Tuning a minibinder against a SUKH-3 immunity protein

The target is a SUKH-3 immunity protein from a toxin-antitoxin system, and the binder is a helical miniprotein of 64 residues.

Target sequence: MTDDYSPETRRALDDAGWTPGRQVDITNLRHWLESSGFKVSEAAERFLPEFVGLVFNISGTGITCARTPFEFNPYLAEGEDDRFNEWGEEIGDILTPLGELENGLFFLGITGSGEVCLVETWVASFGAGKEALENLVRGVRPVVIRK

Starting binder: MSEIQKKIMKIFRKFMEKRDKNNEEAEALDDLIIDEYFSQEPDADKLQKLLDEYVEVVEKALAQ

The predicted pose of the binder on its target:
């Protein structure tokens, strides 16, 4: 279908201010990311204009884990370029910051292959594209990729 | 997630960063802590007991 999101996820997207075709100018953000030492993949270039600036204030019981708030704001990862770049080398793929999960408890990033990940002292994937949004919104635990 | 559970995870990561990567006992505890945190209803008492064991295992290894 033209909008593949489940009703719950579409509602969360709508509440956060998302609309079909959303494109935010990320020129300043891209320059900041690169000057701050981060690598910006093509996948990040596609994801960020659609989602940057959105805040999801969700909670409650999820599918396999509790639903927790998250937001897309790569500026929140200021100073974390070593962590993201070192993980990128370890997993063999570029890792670009996207924001935070659980009100700053965990960083979020995106791989060059498009996997949206929790990035800390381990890396875990929520999946790619619309699946990642579904899993973040609906409470599906991420799959650990590397420790 | 409660403030206590968030504090537990911050301490966990601090010790995870400083432990020997080849510490098999600590690695097994990593999985248990991560699995409990990413559950429907994380139990703060269980997380705390796992953290106490984790800290003990890591500190014992570092003292050698």
């Amino acid at each position: 279908m033209t909008d593949d999101y489940s009703p719950e996820t579409r509602r969360a997207l709508d509440d956060a201010g998302w609309t079909p075709g959303r494109q935010v100018d990320i020129t300043n953000l891209r320059h900041w990311l690169e000057s701050s030492g981060f690598k910006v993949s093509e996948a990040a270039e596609r994801f960020l204009p659609e989602f940057v600036g959105l805040v999801f204030n969700i909670s409650g019981t999820g599918i396999t884990c509790a639903r927790t708030p998250f937001e897309f704001n790569p500026y929140l990862a200021e100073g974390e370029d070593d962590r993201f770049n070192e993980w990128g080398e370890e997993i063999g793929d570029i890792l670009t910051p996207l924001g935070e999960l659980e009100n700053g408890l965990f960083f979020l990033g995106i791989t060059g292959s498009g996997e949206v990940c929790l990035v800390e002292t381990w890396v875990a994937s929520f999946g790619a594209g619309k699946e990642a949004l579904e899993n973040l919104v609906r409470g599906v635990r991420p799959v650990v990729i590397r420790k | 997630m409660s403030e206590i559970q968030k504090k537990i995870m911050k301490i966990f990561r601090k010790f995870m960063e400083k432990r020997d990567k080849n510490n098999e006992e600590a690695e097994a505890l990593d999985d248990l802590i991560i699995d409990e945190y990413f559950s429907q209803e994380p139990d703060a008492d269980k997380l705390q007991k796992l953290l106490d064991e984790y800290v003990e295992v890591v500190e014992k290894a570092l003292a050698q």

The site spans the target's strand residues L105, F106 and L118, helix residues R83 and E90, and loop residues including T61 to A66, E102, E120 to W122, R141, P142 and K147. The binder meets it with its first two helices and the loop after helix 2. Nothing here is measured in a lab: structures and outcomes are all computed. Each round makes replacements in the running best, initially the starting binder.

What do M16->A and S39->Q do to predicted binding? It becomes weaker. In helix 1, M16 rests against the target's T121 and W122, whereas alanine reaches only T121. In the loop, Q39 loses the backbone hydrogen bond that S39 makes with the target's A66. Either loss could be responsible, and the starting binder stays.

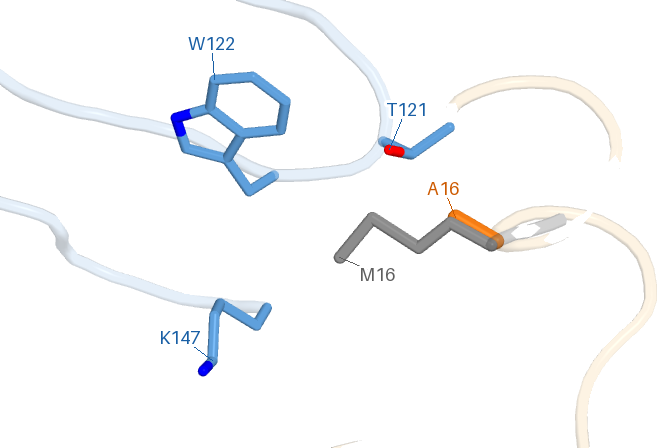
M16->A beside the target's T121, W122 and K147, with the old side chain gray, the new one orange and target residues blue. Throughout, dashed lines are the polar contacts of just the one model drawn; the discussion ignores those that don't recur across predictions.

Would the M9->I variant be preferred over the running best? Yes, it is predicted to bind better. From helix 1, methionine only grazes the target's L105, F106 and W122, while isoleucine settles against L105 and F106. A branched, less flexible side chain probably suits this hydrophobic patch. I9 is carried forward.

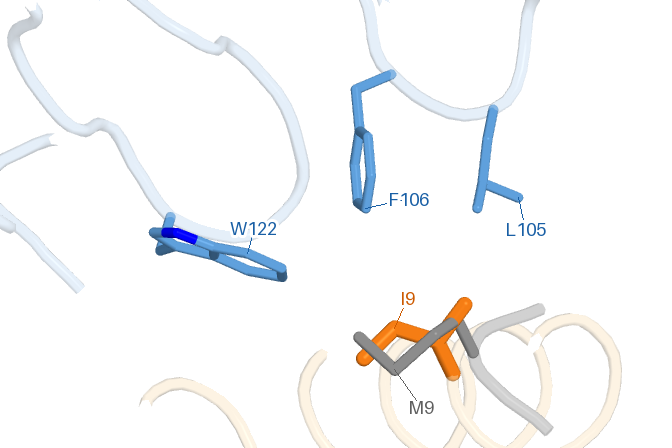
M9->I with the target's L105, F106 and W122.

Is predicted binding worse or better with Y37->Q? Much worse. The helix 2 tyrosine hydrogen bonds to the target's E102 and lies against L105 and F106. Glutamine still touches E102 and F106 but loses the bond and L105. The binder also shifts, pulling I9 off its patch, which may add to the cost.

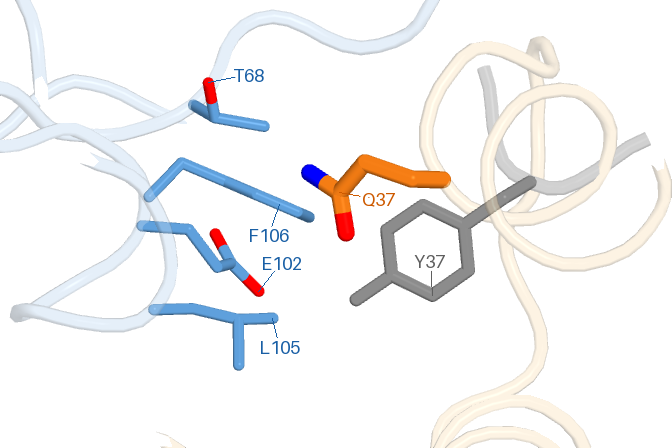
Y37->Q with the target's E102, L105 and F106.

Do S39->T and E53->Q weaken or strengthen the modelled association? They strengthen it. T39 keeps the loop's backbone bond to the target's A66, and the binder's neighboring F38 gains contact with the target's P142. Position 53, in helix 3, makes no lasting target contact before or after. Threonine may steady the loop, but the credit cannot be divided, and both replacements are kept.

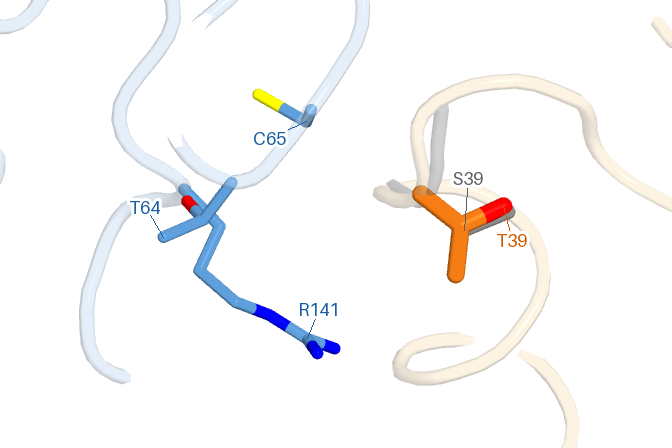
S39->T near the target's T64, C65 and R141.

Is the variant with E17->D and I34->F a stronger or weaker binder than the running best? Far weaker, in the prediction. In helix 1, the shorter D17 retains a salt bridge to the target's R83 but lets go of T121. In helix 2, F34 extends beyond the target's W122 to A124, P142 and V144, and the binder moves. The ring may be too bulky here, so extra contacts need not mean a better fit.

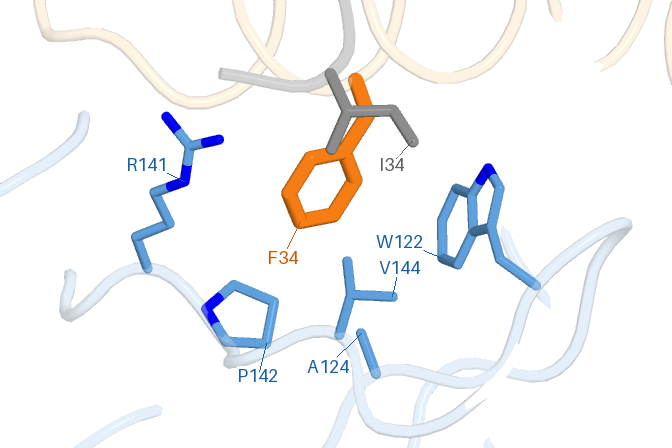
I34->F among the target's W122, A124, P142 and V144.

What consequence do M16->Q and E17->G have for computed binding? It weakens. Q16 gives up the target's W122 and K147 and hydrogen bonds to R83, while G17 loses glutamate's hold on R83 and T121. Less hydrophobic cover on W122 is a plausible cause, as is glycine's tendency to loosen a helix.

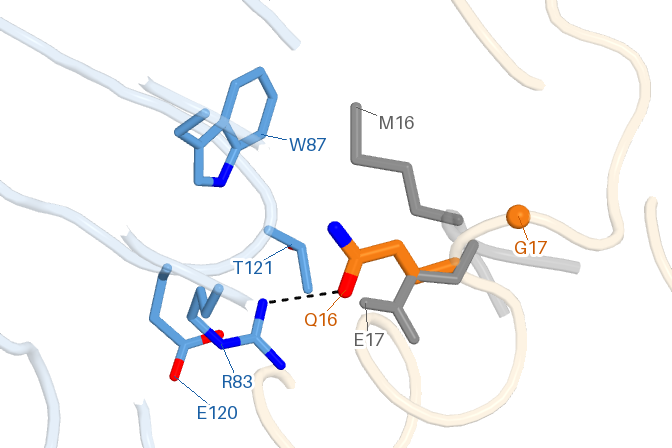
M16->Q and E17->G near the target's R83, W87 and T121, with the old binder laid onto the new pose.

Would D30->E with T39->S be preferred over the running best? No, neither design is predicted to bind better. Either acid at position 30, in helix 2, forms a salt bridge with the target's K147, and either residue at 39 keeps the backbone bond to A66. These conservative swaps preserve the chemistry, and the running best stands.

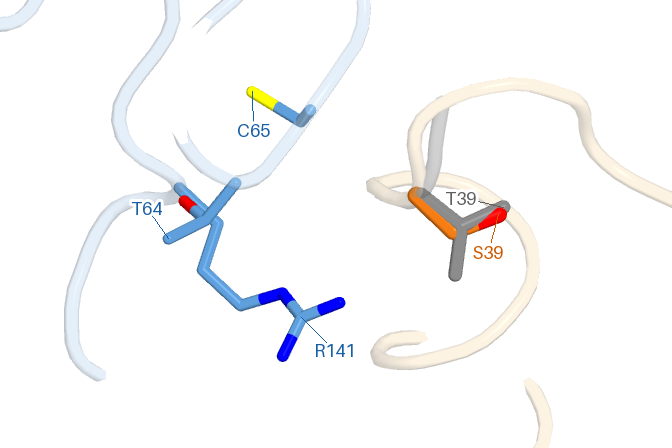
T39->S near the target's T64, C65 and R141.

Is modelled binding worse or better with E27->S and D30->E? Better. In helix 2, S27 keeps its backbone bond to the target's K147 and adds a side-chain hydrogen bond, while E30 maintains the salt bridge. The binder's R19 also gains a bond to the K147 backbone. This richer polar network probably helps, although neither replacement is tested alone. Both are carried forward.

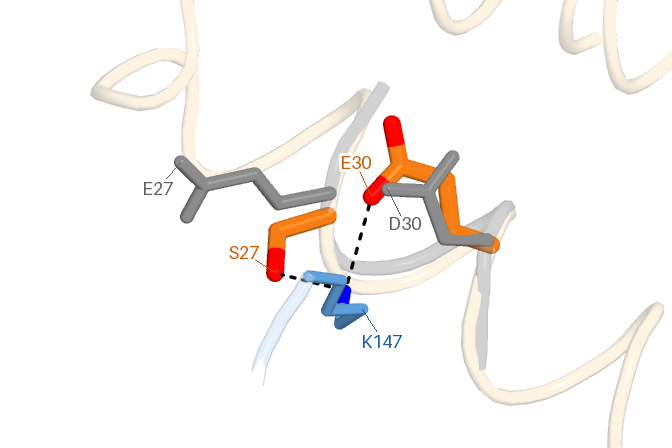
E27->S and D30->E around the target's K147.

Do R13->S and Y37->K weaken or strengthen the predicted association? They weaken it. From helix 1, R13 bonds to the target's L105 backbone, lies against W122 and forms a salt bridge with E120. Serine manages only a hydrogen bond to E120. K37 pairs with the target's E102 and touches F106 but loses L105. The new salt bridge apparently cannot offset the combined losses.

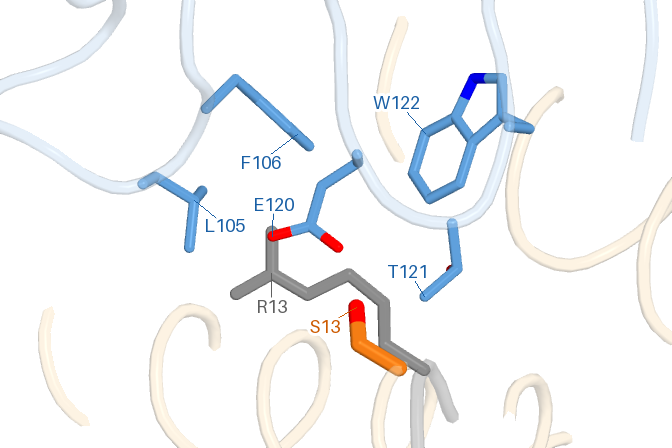
R13->S with the target's L105, E120 and W122.

Is the E30->R variant expected to be a stronger or weaker binder? Far weaker, and the prediction cannot place it reliably on the target. Glutamate pairs with the target's K147, so arginine substitutes a like charge for an opposite one. Repulsion is a reasonable inference, though the new contacts are unknown.

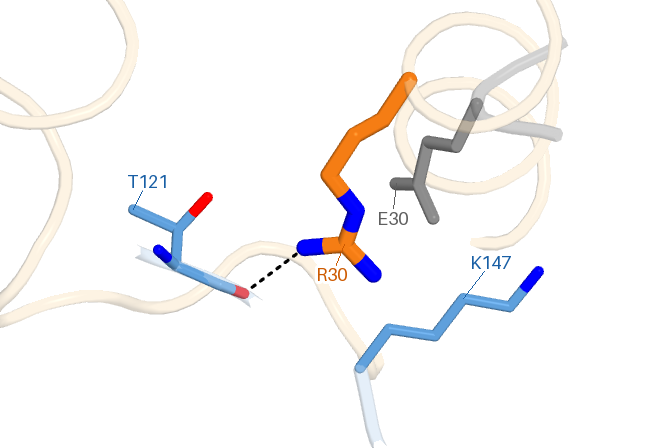
E30->R near the target's T121 and K147.

How do I11->T and R13->I affect predicted binding? It is essentially unchanged, so the running best stays. Position 11, in helix 1, is clear of the target either way. I13 leans against the target's E120 but loses arginine's salt bridge, its bond to L105 and its contact with W122. Those interactions appear dispensable here, perhaps because isoleucine retains some useful bulk.

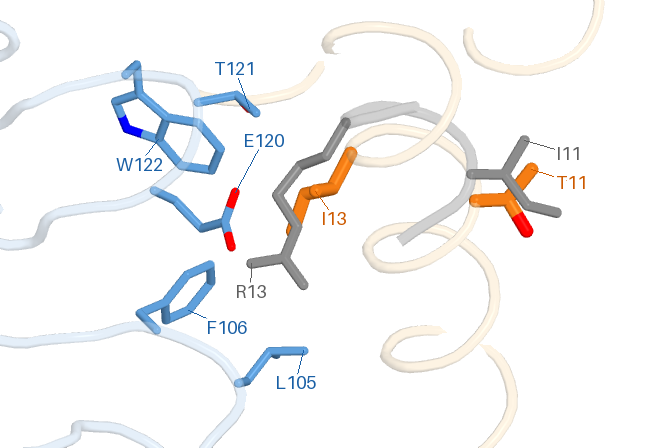
R13->I and I11->T, with the target's L105, E120 and W122.

Would E17->A with Y37->A be favored over the running best? No, they are predicted to bind about equally, and neither replacement is kept. A17 now only brushes the target's T121, and A37 gives up all of tyrosine's contacts. The binder's M1 and K6 gain contacts with the target's E102 and L105, which may compensate. Still, the contacts do not really explain why alanine is tolerated at 37 when glutamine is so costly.

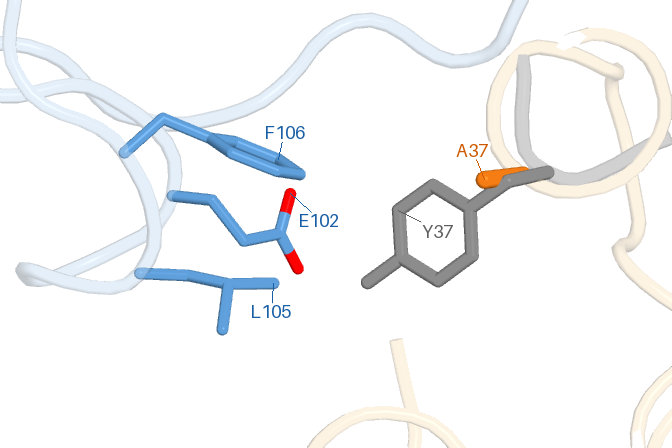
Y37->A beside the target's E102, L105 and F106.

Is computed binding worse or better with E17->N and Q40->L? Much worse. N17 loses the target's T121. In the loop, Q40 hydrogen bonds to the backbone of the target's G62 and I63, which a leucine side chain cannot do, although L40 lies along G62 to C65 and gains a backbone bond to T64. Since alanine is tolerated at 17, suspicion leans toward the lost glutamine bonds.

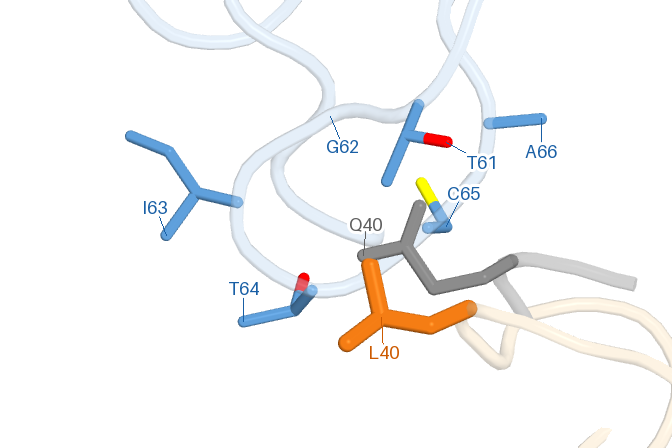
Q40->L along the target's T61 to A66 loop.

Do K10->M and K21->V weaken or strengthen the modelled association? They weaken it greatly, leaving no trustworthy placement of the binder. K10, in helix 1, lies against the target's L105, and K21, in the following loop, forms a salt bridge with the target's E90. Valine cannot supply that charge, but the methionine may also be at fault.

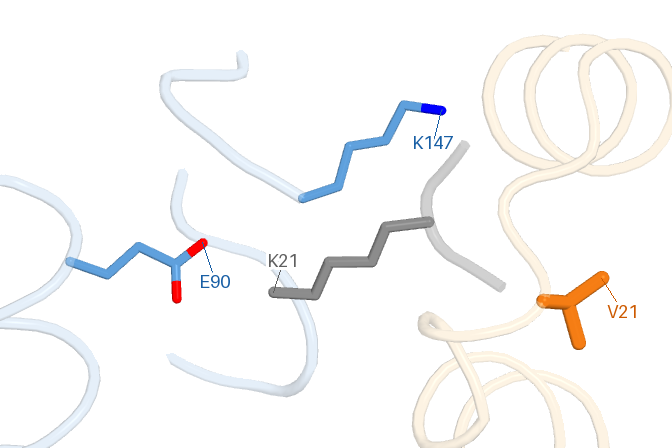
K21->V near the target's E90 and K147, with the variant laid onto the earlier design's pose.

Is the variant with K21->L and Y37->V predicted to be a stronger or weaker binder? Far weaker. L21 loses the salt bridge to the target's E90, and V37 keeps only F106 of tyrosine's partners. Both hydrophobic replacements of K21 accompany large declines, suggesting that its charge matters, though neither is tested alone.

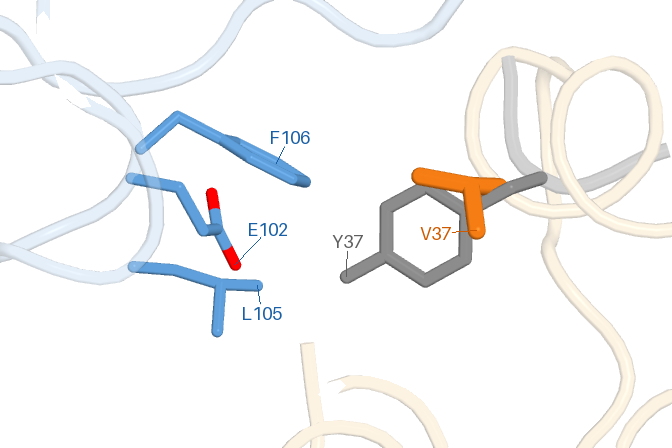
Y37->V with the target's E102, L105 and F106.

What does F38->V do to predicted binding? It becomes much weaker. From the loop, phenylalanine nestles among the target's F106, L118, W122 and P142. Valine keeps the backbone bond to the target's R141 and rests against that residue, but loses the whole hydrophobic pocket. This lone replacement suggests that the ring is a main anchor.

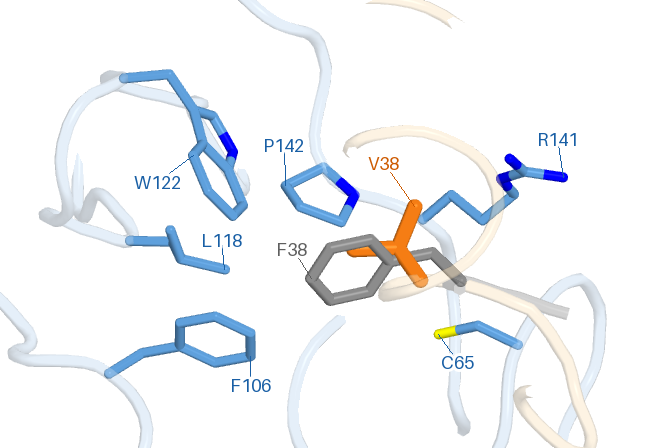
F38->V among the target's F106, L118, W122, R141 and P142.

Would R13->S with E30->R be preferred over the running best? No, the running best is predicted to bind far better. S13 only skims the target's R83, E120 and T121. R30 abandons K147 for T121 and W122, while the binder's M16 loses both of those. As E30->R alone is already very costly, the charge reversal could account for this outcome.

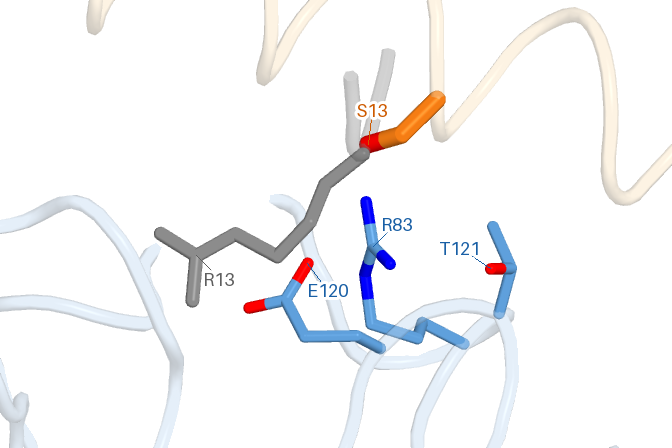
R13->S near the target's R83, E120 and T121, with the old binder laid onto the new pose.

Is modelled binding worse or better with F12->Y and D35->K? Much worse. In helix 1, Y12 loses phenylalanine's contact with the target's W122. In helix 2, K35 loses the backbone bond to the target's R141. The added hydroxyl may suit W122 poorly, or the positive charge may be unwelcome near R141; the pair leaves this open.

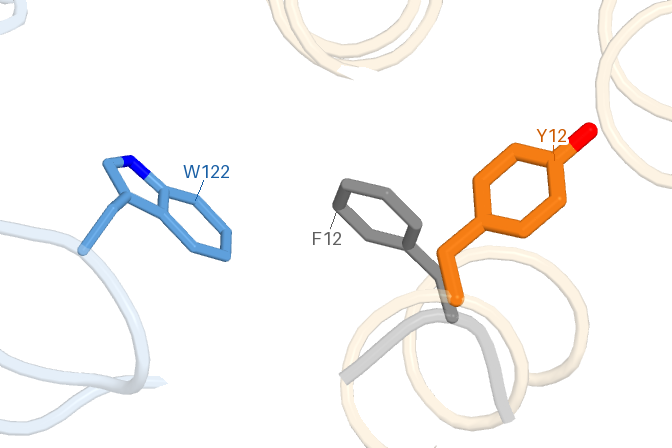
F12->Y beside the target's W122.

The best design overall carries M9->I, E27->S, D30->E, S39->T and E53->Q. It is predicted to bind far better than the starting binder, with a confidently modelled interface.

Final binder: MSEIQKKIIKIFRKFMEKRDKNNEEASALEDLIIDEYFTQEPDADKLQKLLDQYVEVVEKALAQ

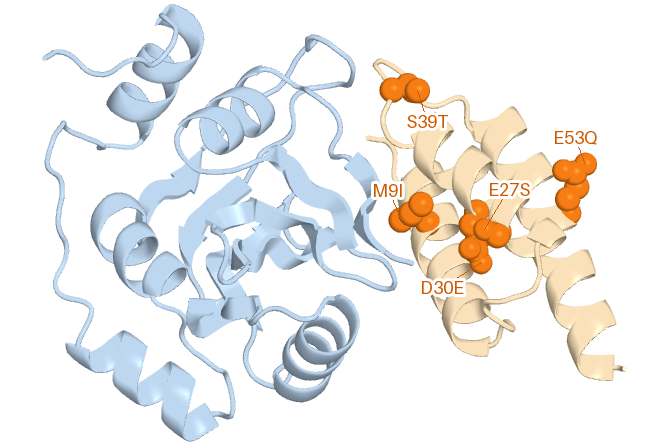
The final complex, with the target pale blue, the binder pale orange and side chains that differ from the start as orange spheres.

The predictions favor a hydrophobic center on the binder. Single replacements support a large aromatic ring at 38, filling the target's F106, L118, W122 and P142 pocket, and isoleucine at 9, against L105. Paired replacements suggest keeping F12, M16 and I34 around the target's W122.

Around that center, they favor matched polar partners: an acid at binder position 30 and serine at 27 for the target's K147, lysine at 21 for E90, glutamine at 40 for the G62 and I63 backbone, and threonine or serine at 39 beside A66. Apart from the charge at 30, these preferences rest on paired changes. R13 and Y37 are sensible to keep, though variants with isoleucine at 13 or alanine at 37 hold level.

The clearest things to avoid are arginine at 30, a small side chain at 38 and glutamine at 37. With less certainty, the predictions also disfavor serine at 13, extra bulk at 34, lysine at 35 and hydrophobic residues at 21 or 40.